# Designing a minibinder for a Halobacteriales output domain

The target is a halobacterial output domain-containing protein from Halobacteriales, or possibly one domain of it.

Target sequence: MRRRVTDGGNSVDPTDRTAVRDHLERFSGSGTVTETDDGTLRADFSGRTHVAVAPDGTLDTGMPLHSFAGTPERLVFDHDSGELRAELDGESVYVFRRP

Starting minibinder: RRRRYRELAAFRFYDEDGRENYLALEQDEEDGSYSIIVYYNGAYSEYIFKNREDFRAFLKEQYGEDADSIRELFESQGVEYEPDEEALNIIANI

Predicted starting complex, target first:
Amino acid sequence: MRRRVTDGGNSVDPTDRTAVRDHLERFSGSGTVTETDDGTLRADFSGRTHVAVAPDGTLDTGMPLHSFAGTPERLVFDHDSGELRAELDGESVYVFRRP
Amino acid sequence: RRRRYRELAAFRFYDEDGRENYLALEQDEEDGSYSIIVYYNGAYSEYIFKNREDFRAFLKEQYGEDADSIRELFESQGVEYEPDEEALNIIANI
């Protein structure tokens, strides 16, 4: 909780494909989410930045010099602040804020 | 007010358009957690570690074990960065 900027947000089970797609499209823009051959849902942002969620709930994100790969218990989409948080054991382990 | 942190190391780097970005390593002064932060073209990314061992292991895996390896990684990513040998050595020796 100490890394959270706000208390708001939409808590999502990373393996809930419908919820992940809905929130990721809302987060990155309608029609911007693609699905890979293995079912991973992916959003690309300006530059060399991406956010991807695999069917098993693995979060894979990247930008130059910095990538994250992990299997969080929860994703929190805060659409007002533009933040995505990955949580493990009730705590944030990764935070992404869209451009 | 705001979280207190100690900056352990920081680099400025630049994309093809010359826009300033940065990578920073920080330690939270209240809970002692470590963060790796990158700002890139308006996007923010932060990876948070509760202990030094996990943080150090990740740094070695992600960036390399010495200043030369870290420099080569930055260059291989196609980013232009400000030379700072002190910061490279800090990253390599955390």

Nothing here is measured: the structures are computed, and each swap's effect is inferred from how a structure prediction model rates the interface.

## Loops and strand contacts

What happens when binder Asn41 goes to Met and Val79 to Ile? The pair is predicted to be neutral. Both sit in loops. Asn41 only grazes the target, while Met41 rests against target Gly47, and Ile79 covers target Leu65 just as valine does. The extra hydrophobic bulk brings no evident benefit, so the starting design remains the parent sequence, the best so far and the basis for the next round.

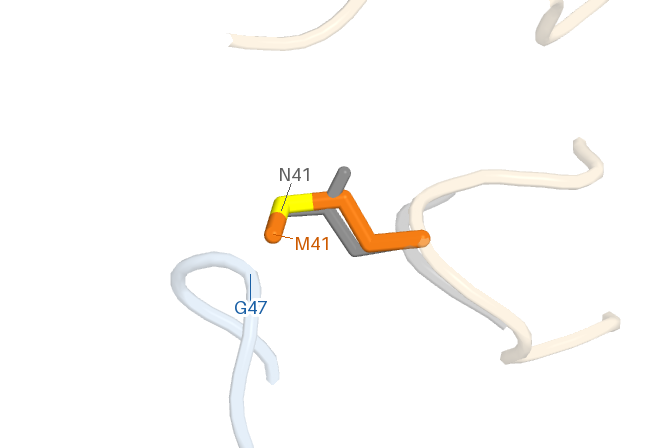
Asn41 to Met beside target Gly47, with the old side chain in gray, the new one in orange and target residues in blue. The close-ups each come from a single predicted structure, whose polar contacts are dashed; the discussion ignores those that don't recur across predictions.

How does the binder respond to Asp28 to Ser and Glu30 to Arg? Predicted affinity holds level, and neither swap is kept. Asp28, on strand 2, brushes target Arg2, and serine makes no lasting contact. Loop position 30 stays clear of the target with either charge, which may explain the indifference.

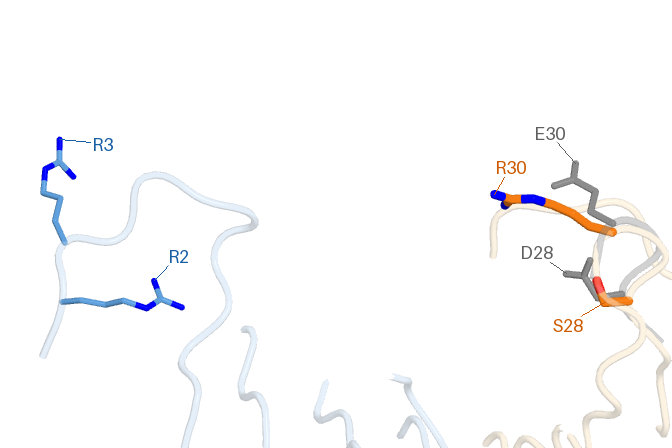
Asp28 to Ser and Glu30 to Arg, shown with target Arg2 and Arg3.

What about Phe13 to Tyr on strand 1, with Glu46 to Met on strand 4? This design is inferior by the score and is dropped. Tyr13 still lies against target Leu65. Met46 keeps the backbone hydrogen bond to target Val95 and adds side-chain packing there. The contacts do not explain the loss, and either swap could be responsible.

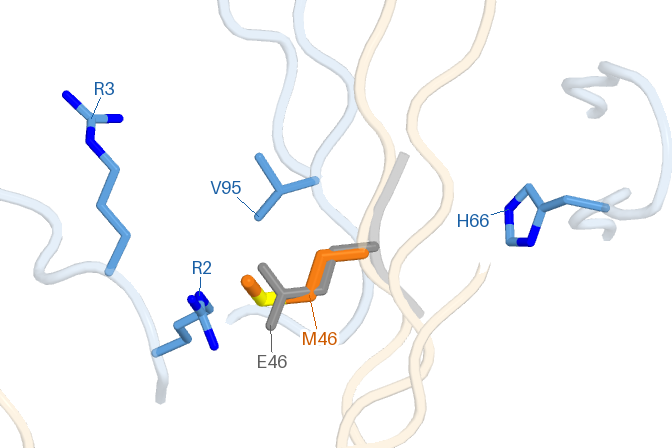
Glu46 to Met, shown with target Arg2, Arg3, His66 and Val95.

## Around the target's Leu65

What comes of Phe13 to Pro together with Tyr63 to Lys? Predicted affinity falls, and the parent sequence stands. Both original rings pack against target Leu65, and Tyr63, on helix 1, also hydrogen bonds to that residue's backbone. Neither replacement holds on to the target. Uncovering a hydrophobic side chain is a plausible cost, and proline, which lacks a backbone NH, may also unsettle strand 1.

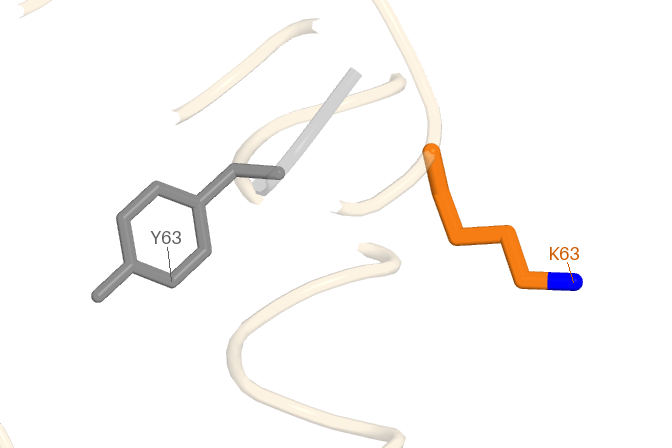
Tyr63 to Lys, with the old binder overlaid on the new pose and no target residue near enough to draw.

And if the swaps are Phe13 to Arg and Tyr63 to Arg? They are predicted to be deleterious and are discarded. Both positions again lose Leu65. The binder also shifts on the target, bringing its Arg19 near the like charge of target Arg48. These two rounds suggest that Leu65 favors nonpolar cover, though neither separates position 13 from position 63.

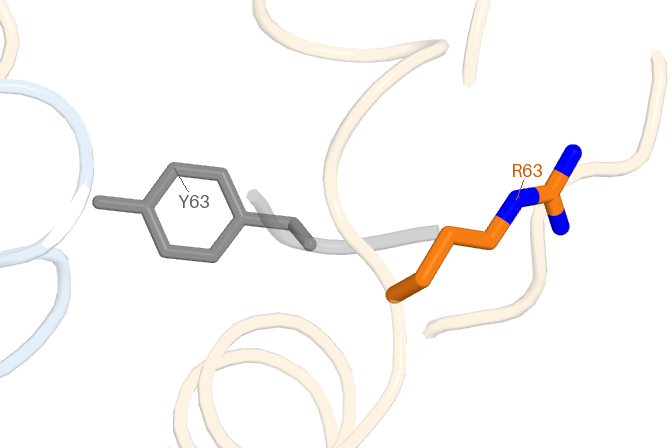
Tyr63 to Arg, with the old binder superposed on the new pose and no target residue within drawing range.

## Strand 4 and the neighboring strands

Where do Arg3 to Tyr and Ile48 to Trp leave the design? Predicted affinity is essentially unchanged, so the parent sequence stays. The first swap removes a positive loop residue from the vicinity of target Arg2. On strand 4, Trp48 retains isoleucine's packing against target Ser92 and Val93 and its backbone bond to Val93, while reaching on to Tyr94 and Val95. Binder Ser45, however, loses its hydrogen bonds to target His66 and Tyr94, so gains and losses may cancel.

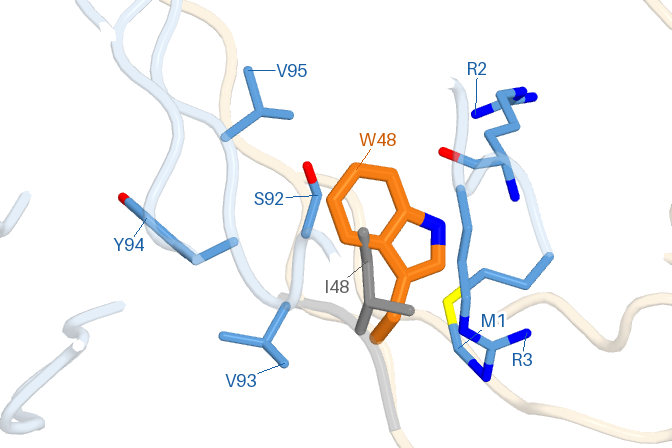
Ile48 to Trp, with target Ser92 through Val95 and Met1 through Arg3.

What is the effect of Ala43 to Leu and Ile48 to Met, both on strand 4? Predicted affinity falls sharply, and the pair is rejected. Ala43 nestles against target Phe96 and Pro99. Leucine keeps Pro99 but trades Phe96 for Thr49 and Met63, and the binder's pose moves. Met48 touches the same residues as the tolerated Trp48, so suspicion leans toward position 43, where a larger side chain may not fit. Neither swap is tested alone.

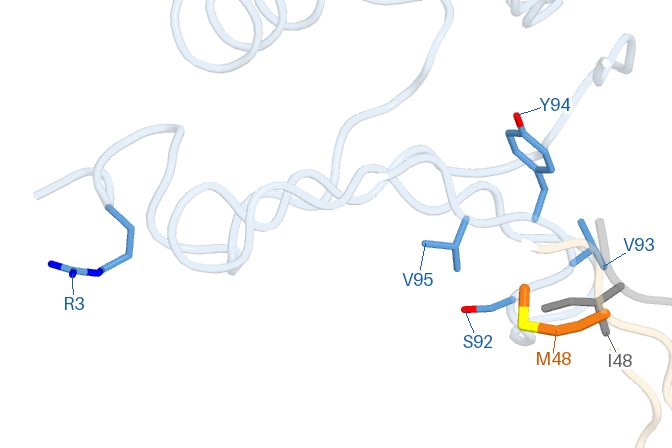
Ile48 to Met, with target Arg3 and Ser92 through Val95.

How do Leu23 to Tyr and Asp31 to Glu fare? The score puts them level with the parent sequence, which is retained. On strand 2, tyrosine takes over leucine's contact with target Leu65, and binder Phe11 joins in. Loop position 31 has no steady partner with either acid. Position 23 seems to accept an aliphatic or an aromatic side chain.

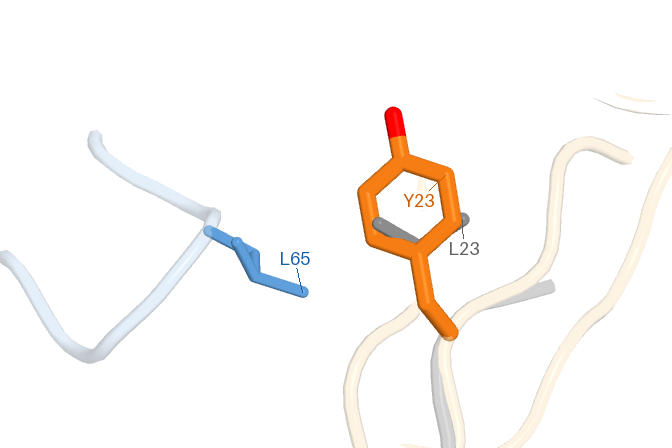
Leu23 to Tyr next to target Leu65.

What follows from Ser35 to Pro and Tyr40 to Asp on strand 3? The combination is predicted to be strongly deleterious and is not kept. Tyr40 spreads across target Gly47, Arg48, Met63 and Pro64. Aspartate forms a salt bridge with Arg48 but preserves only the packing on Pro64, and an exposed charge pair may be poor compensation for a broad ring. Position 35 has no steady target contact before or after, yet a proline there could distort the strand, so either swap may contribute.

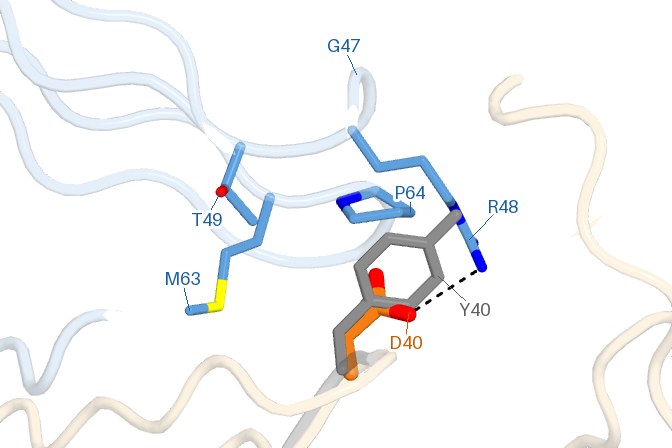
Tyr40 to Asp among target Gly47, Arg48, Thr49, Met63 and Pro64.

## Facing the target's His66 and Phe68

What do Arg3 to His and Tyr47 to Glu do together? Predicted affinity rises, and this design becomes the parent sequence. Tyr47, on strand 4, lies against target Phe68 and Tyr94. Glutamate keeps Phe68 and both packs against and hydrogen bonds to target His66, while binder Ser45 gives up its bonds to His66 and Tyr94. Binder Phe58 also meets His66. A carboxylate is a natural partner for a histidine NH, which may account for the gain, although His3 also removes the like-charge encounter with target Arg2.

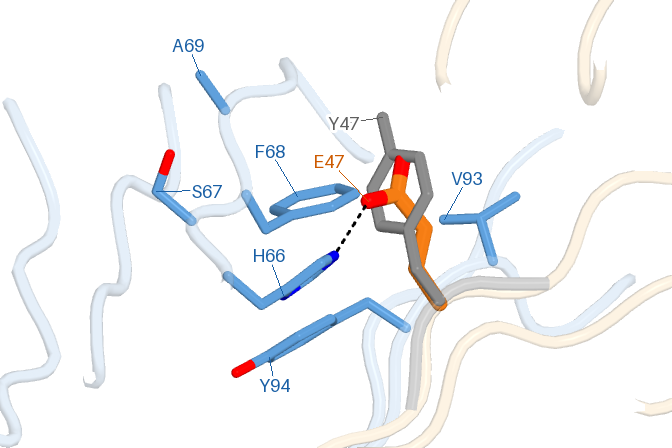
Tyr47 to Glu, with target His66, Ser67, Phe68, Ala69, Val93 and Tyr94.

What happens with Glu47 to Tyr and Val79 to Ile? The result is inferior by the score, so Glu47 stays. Tyrosine touches target Phe68 but leaves His66, as does binder Phe58. Ile79 firms up a glancing contact with target Leu65. Since His3 is still present and Ile79 appeared in a neutral pair earlier, the likeliest reading is that the glutamate matters.

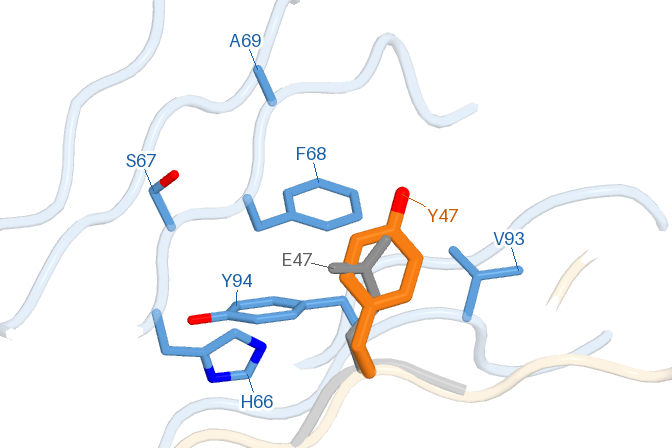
Glu47 to Tyr, with target His66 through Ala69, Val93 and Tyr94.

How about Ser45 to Thr and Glu47 to Lys? Predicted affinity drops, and both are set aside. Thr45 adds target Phe96 to serine's contacts with Met63 and Tyr94. Lys47 reaches Phe68 but, like tyrosine, does not engage His66. New contacts with target Met1 and Arg2 do not make up the difference. This fits a preference for a hydrogen bond acceptor that reaches His66, though threonine may share the blame.

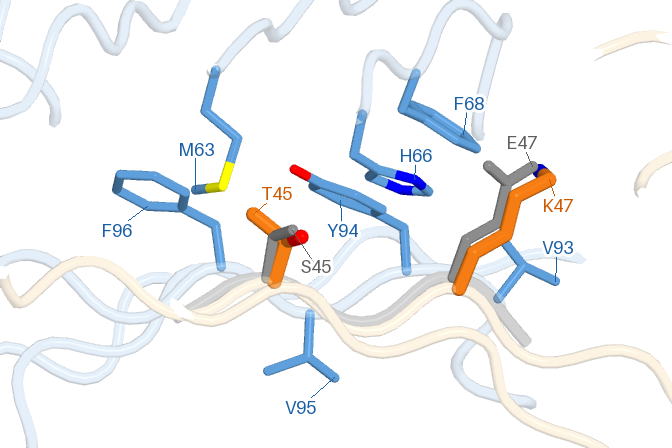
Ser45 to Thr and Glu47 to Lys, near target Met63, His66, Phe68 and Val93 through Phe96.

What changes with Asn41 to Ser and Tyr44 to His? The swaps are predicted to be neutral and are not adopted. Serine loosens the loop's contact with target Gly47. His44 preserves tyrosine's packing and backbone hydrogen bond with target Arg97 and also touches Met1. Strand pairing runs through the main chain, which probably leaves some freedom in this side chain.

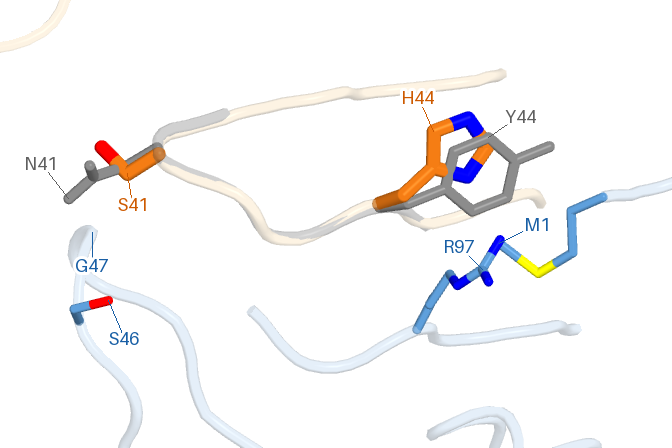
Tyr44 to His and Asn41 to Ser, with target Met1, Ser46, Gly47 and Arg97.

## The helices and the target's Pro64–Leu65 loop

What is the outcome of Ile36 to Met and Gln77 to Met? Predicted affinity declines, leaving the parent sequence in place. Gln77, on helix 2, packs against target Leu65 and hydrogen bonds to its backbone, with a further backbone hydrogen bond involving target Arg48. Methionine packs against Pro64 and Leu65 but makes neither bond. On strand 3, Met36 still meets target His66, though binder Glu47 no longer packs there. Either the lost polar contacts or the rearrangement around His66 could be the cause.

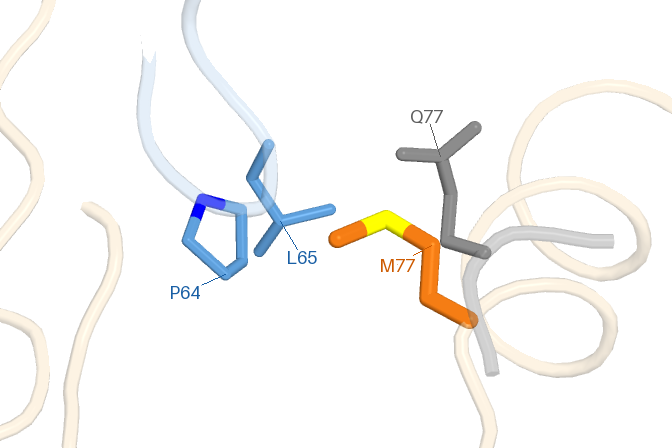
Gln77 to Met beside target Pro64 and Leu65.

How does helix 1 take Gln62 to Arg and Tyr63 to Phe? Predicted affinity hardly moves, and the swaps are not carried forward. Without its hydroxyl, position 63 loses the hydrogen bond to the backbone of target Leu65. Arg62 now bonds to that backbone, whereas glutamine only skims target Ser67. One donor may be standing in for the other.

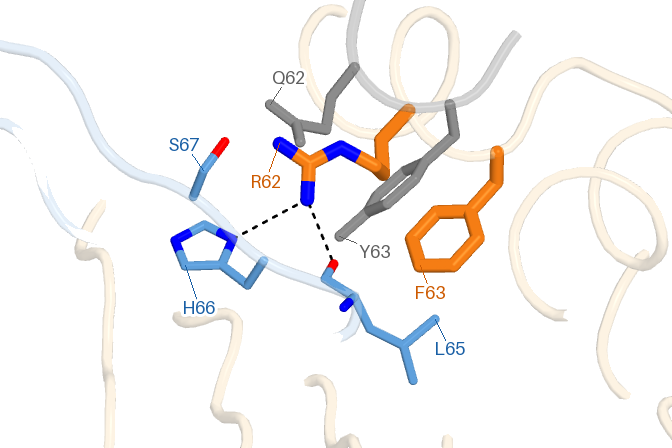
Gln62 to Arg and Tyr63 to Phe, with target Leu65, His66 and Ser67.

What results from Ala10 to Leu on strand 1 and Ile70 to Val on helix 2? The design is superior by the score and takes over as the parent sequence. Neither position has a steady target contact, before or after. The visible change is that neighboring binder Phe11 now packs against target Leu65. Altered packing within the binder may position that ring, but the contacts offer only a partial explanation and cannot single out either swap.

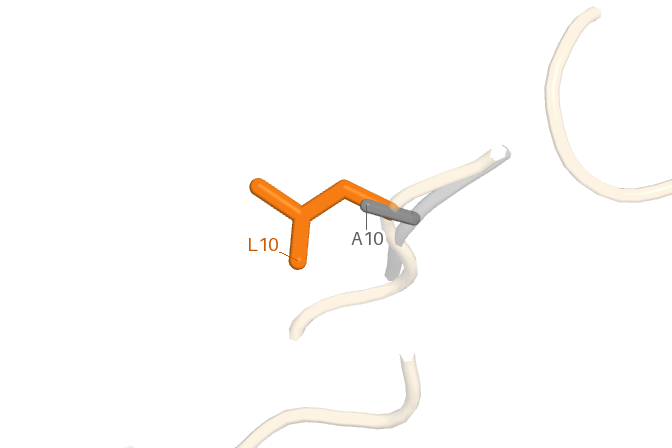
Ala10 to Leu, with no target residue close enough to appear.

What about His3 to Leu with Phe13 to Asp? Predicted affinity falls steeply, and both swaps are discarded. His3 now rests on target Arg4, a contact leucine lacks. Phe13 covers target Pro64 and Leu65, while aspartate engages neither, and binder Phe11 and Leu23 come away from Leu65 too. A charge probably disrupts this hydrophobic cluster. Every replacement of Phe13, even tyrosine, has accompanied a predicted loss, though always alongside another swap.

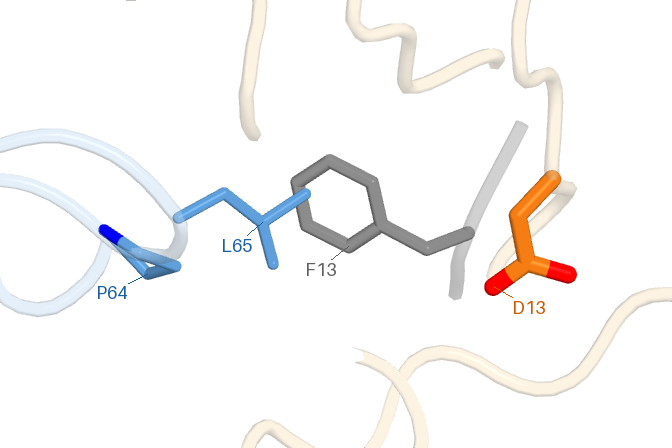
Phe13 to Asp near target Pro64 and Leu65.

What do Glu30 to Asp and Leu73 to Phe bring? They are predicted to be neutral, so the parent sequence is unchanged. Position 30 again stays off the target. Phe73 extends from helix 2 to target Leu65, which leucine does not steadily reach, but binder Gln77 loses its hydrogen bond to the Leu65 backbone. The new packing may simply offset that loss.

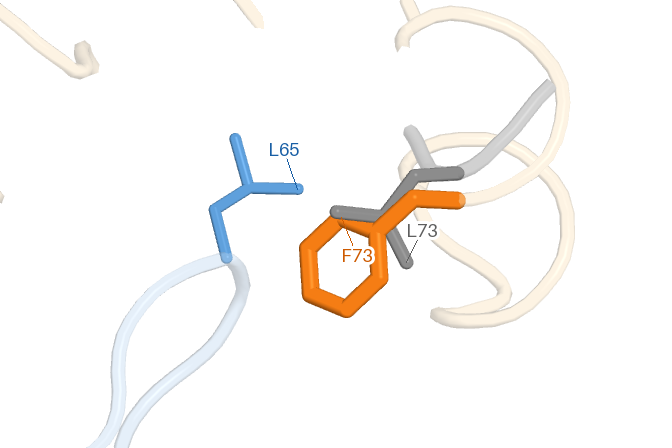
Leu73 to Phe, shown with target Leu65.

And when Leu73 to Phe is paired with Ile90 to Thr? Predicted affinity again stays level, and neither is kept. Position 90, on helix 3, has no lasting target contact in either form. Phe73 repeats its trade, gaining Leu65 as Gln77 loses the backbone bond, which suggests that further bulk here competes with an existing contact.

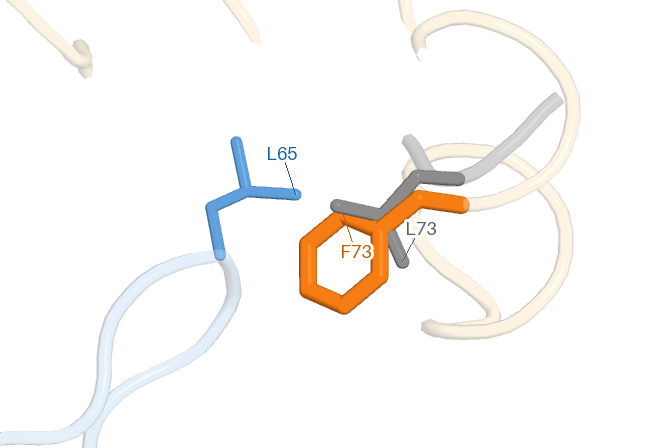
Leu73 to Phe in this pairing, beside target Leu65.

## The whole interface

The best design carries Arg3 to His, Ala10 to Leu, Tyr47 to Glu and Ile70 to Val. It is far superior to the start by the score, and its predicted interface is confident.

Final sequence: RRHRYRELALFRFYDEDGRENYLALEQDEEDGSYSIIVYYNGAYSEEIFKNREDFRAFLKEQYGEDADSVRELFESQGVEYEPDEEALNIIANI

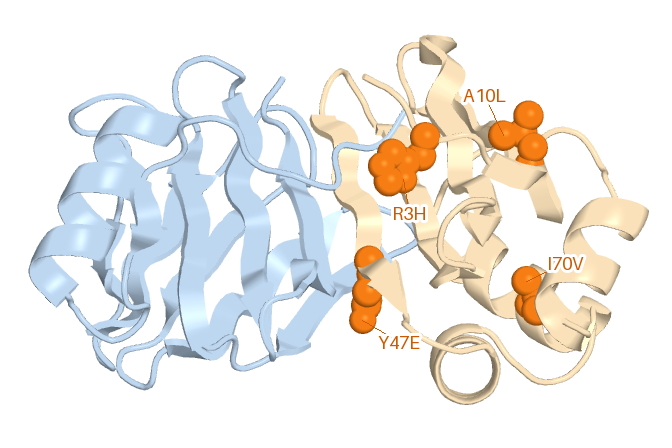
The final complex, with the target in pale blue, the binder in pale orange and side chains that differ from the start as orange spheres.

The predictions favor a binder that pairs with the target's strand and surrounds Leu65. Binder Tyr44, Glu46 and Ile48 make backbone hydrogen bonds to target Arg97, Val95 and Val93, with some side-chain latitude at 44 and 48. Binder Phe11, Phe13, Leu23 and Phe74 give Leu65 its hydrophobic cover, and phenylalanine is the best-supported choice at 13. The Leu65 backbone takes polar partners, here Tyr63 and Gln77.

At position 47, the predictions favor glutamate for hydrogen bonding to target His66, with binder Ile36 and Phe58 packing alongside. They also lean toward a small residue at 43, against target Phe96 and Pro99, and a broad ring at 40, across target Gly47, Arg48 and Pro64. In the final model, binder Asp28 and Glu46 form salt bridges with target Arg2, although Asp28 looked dispensable in the starting design. Leu10 and Val70 are worth keeping together despite lying off the interface.

Since all swaps come in pairs, the cautions are inferences: avoid charge at 13, proline in the strands, bulk at 43, tyrosine or lysine at 47, and trading Gln77's hydrogen bonds for hydrophobic contact alone.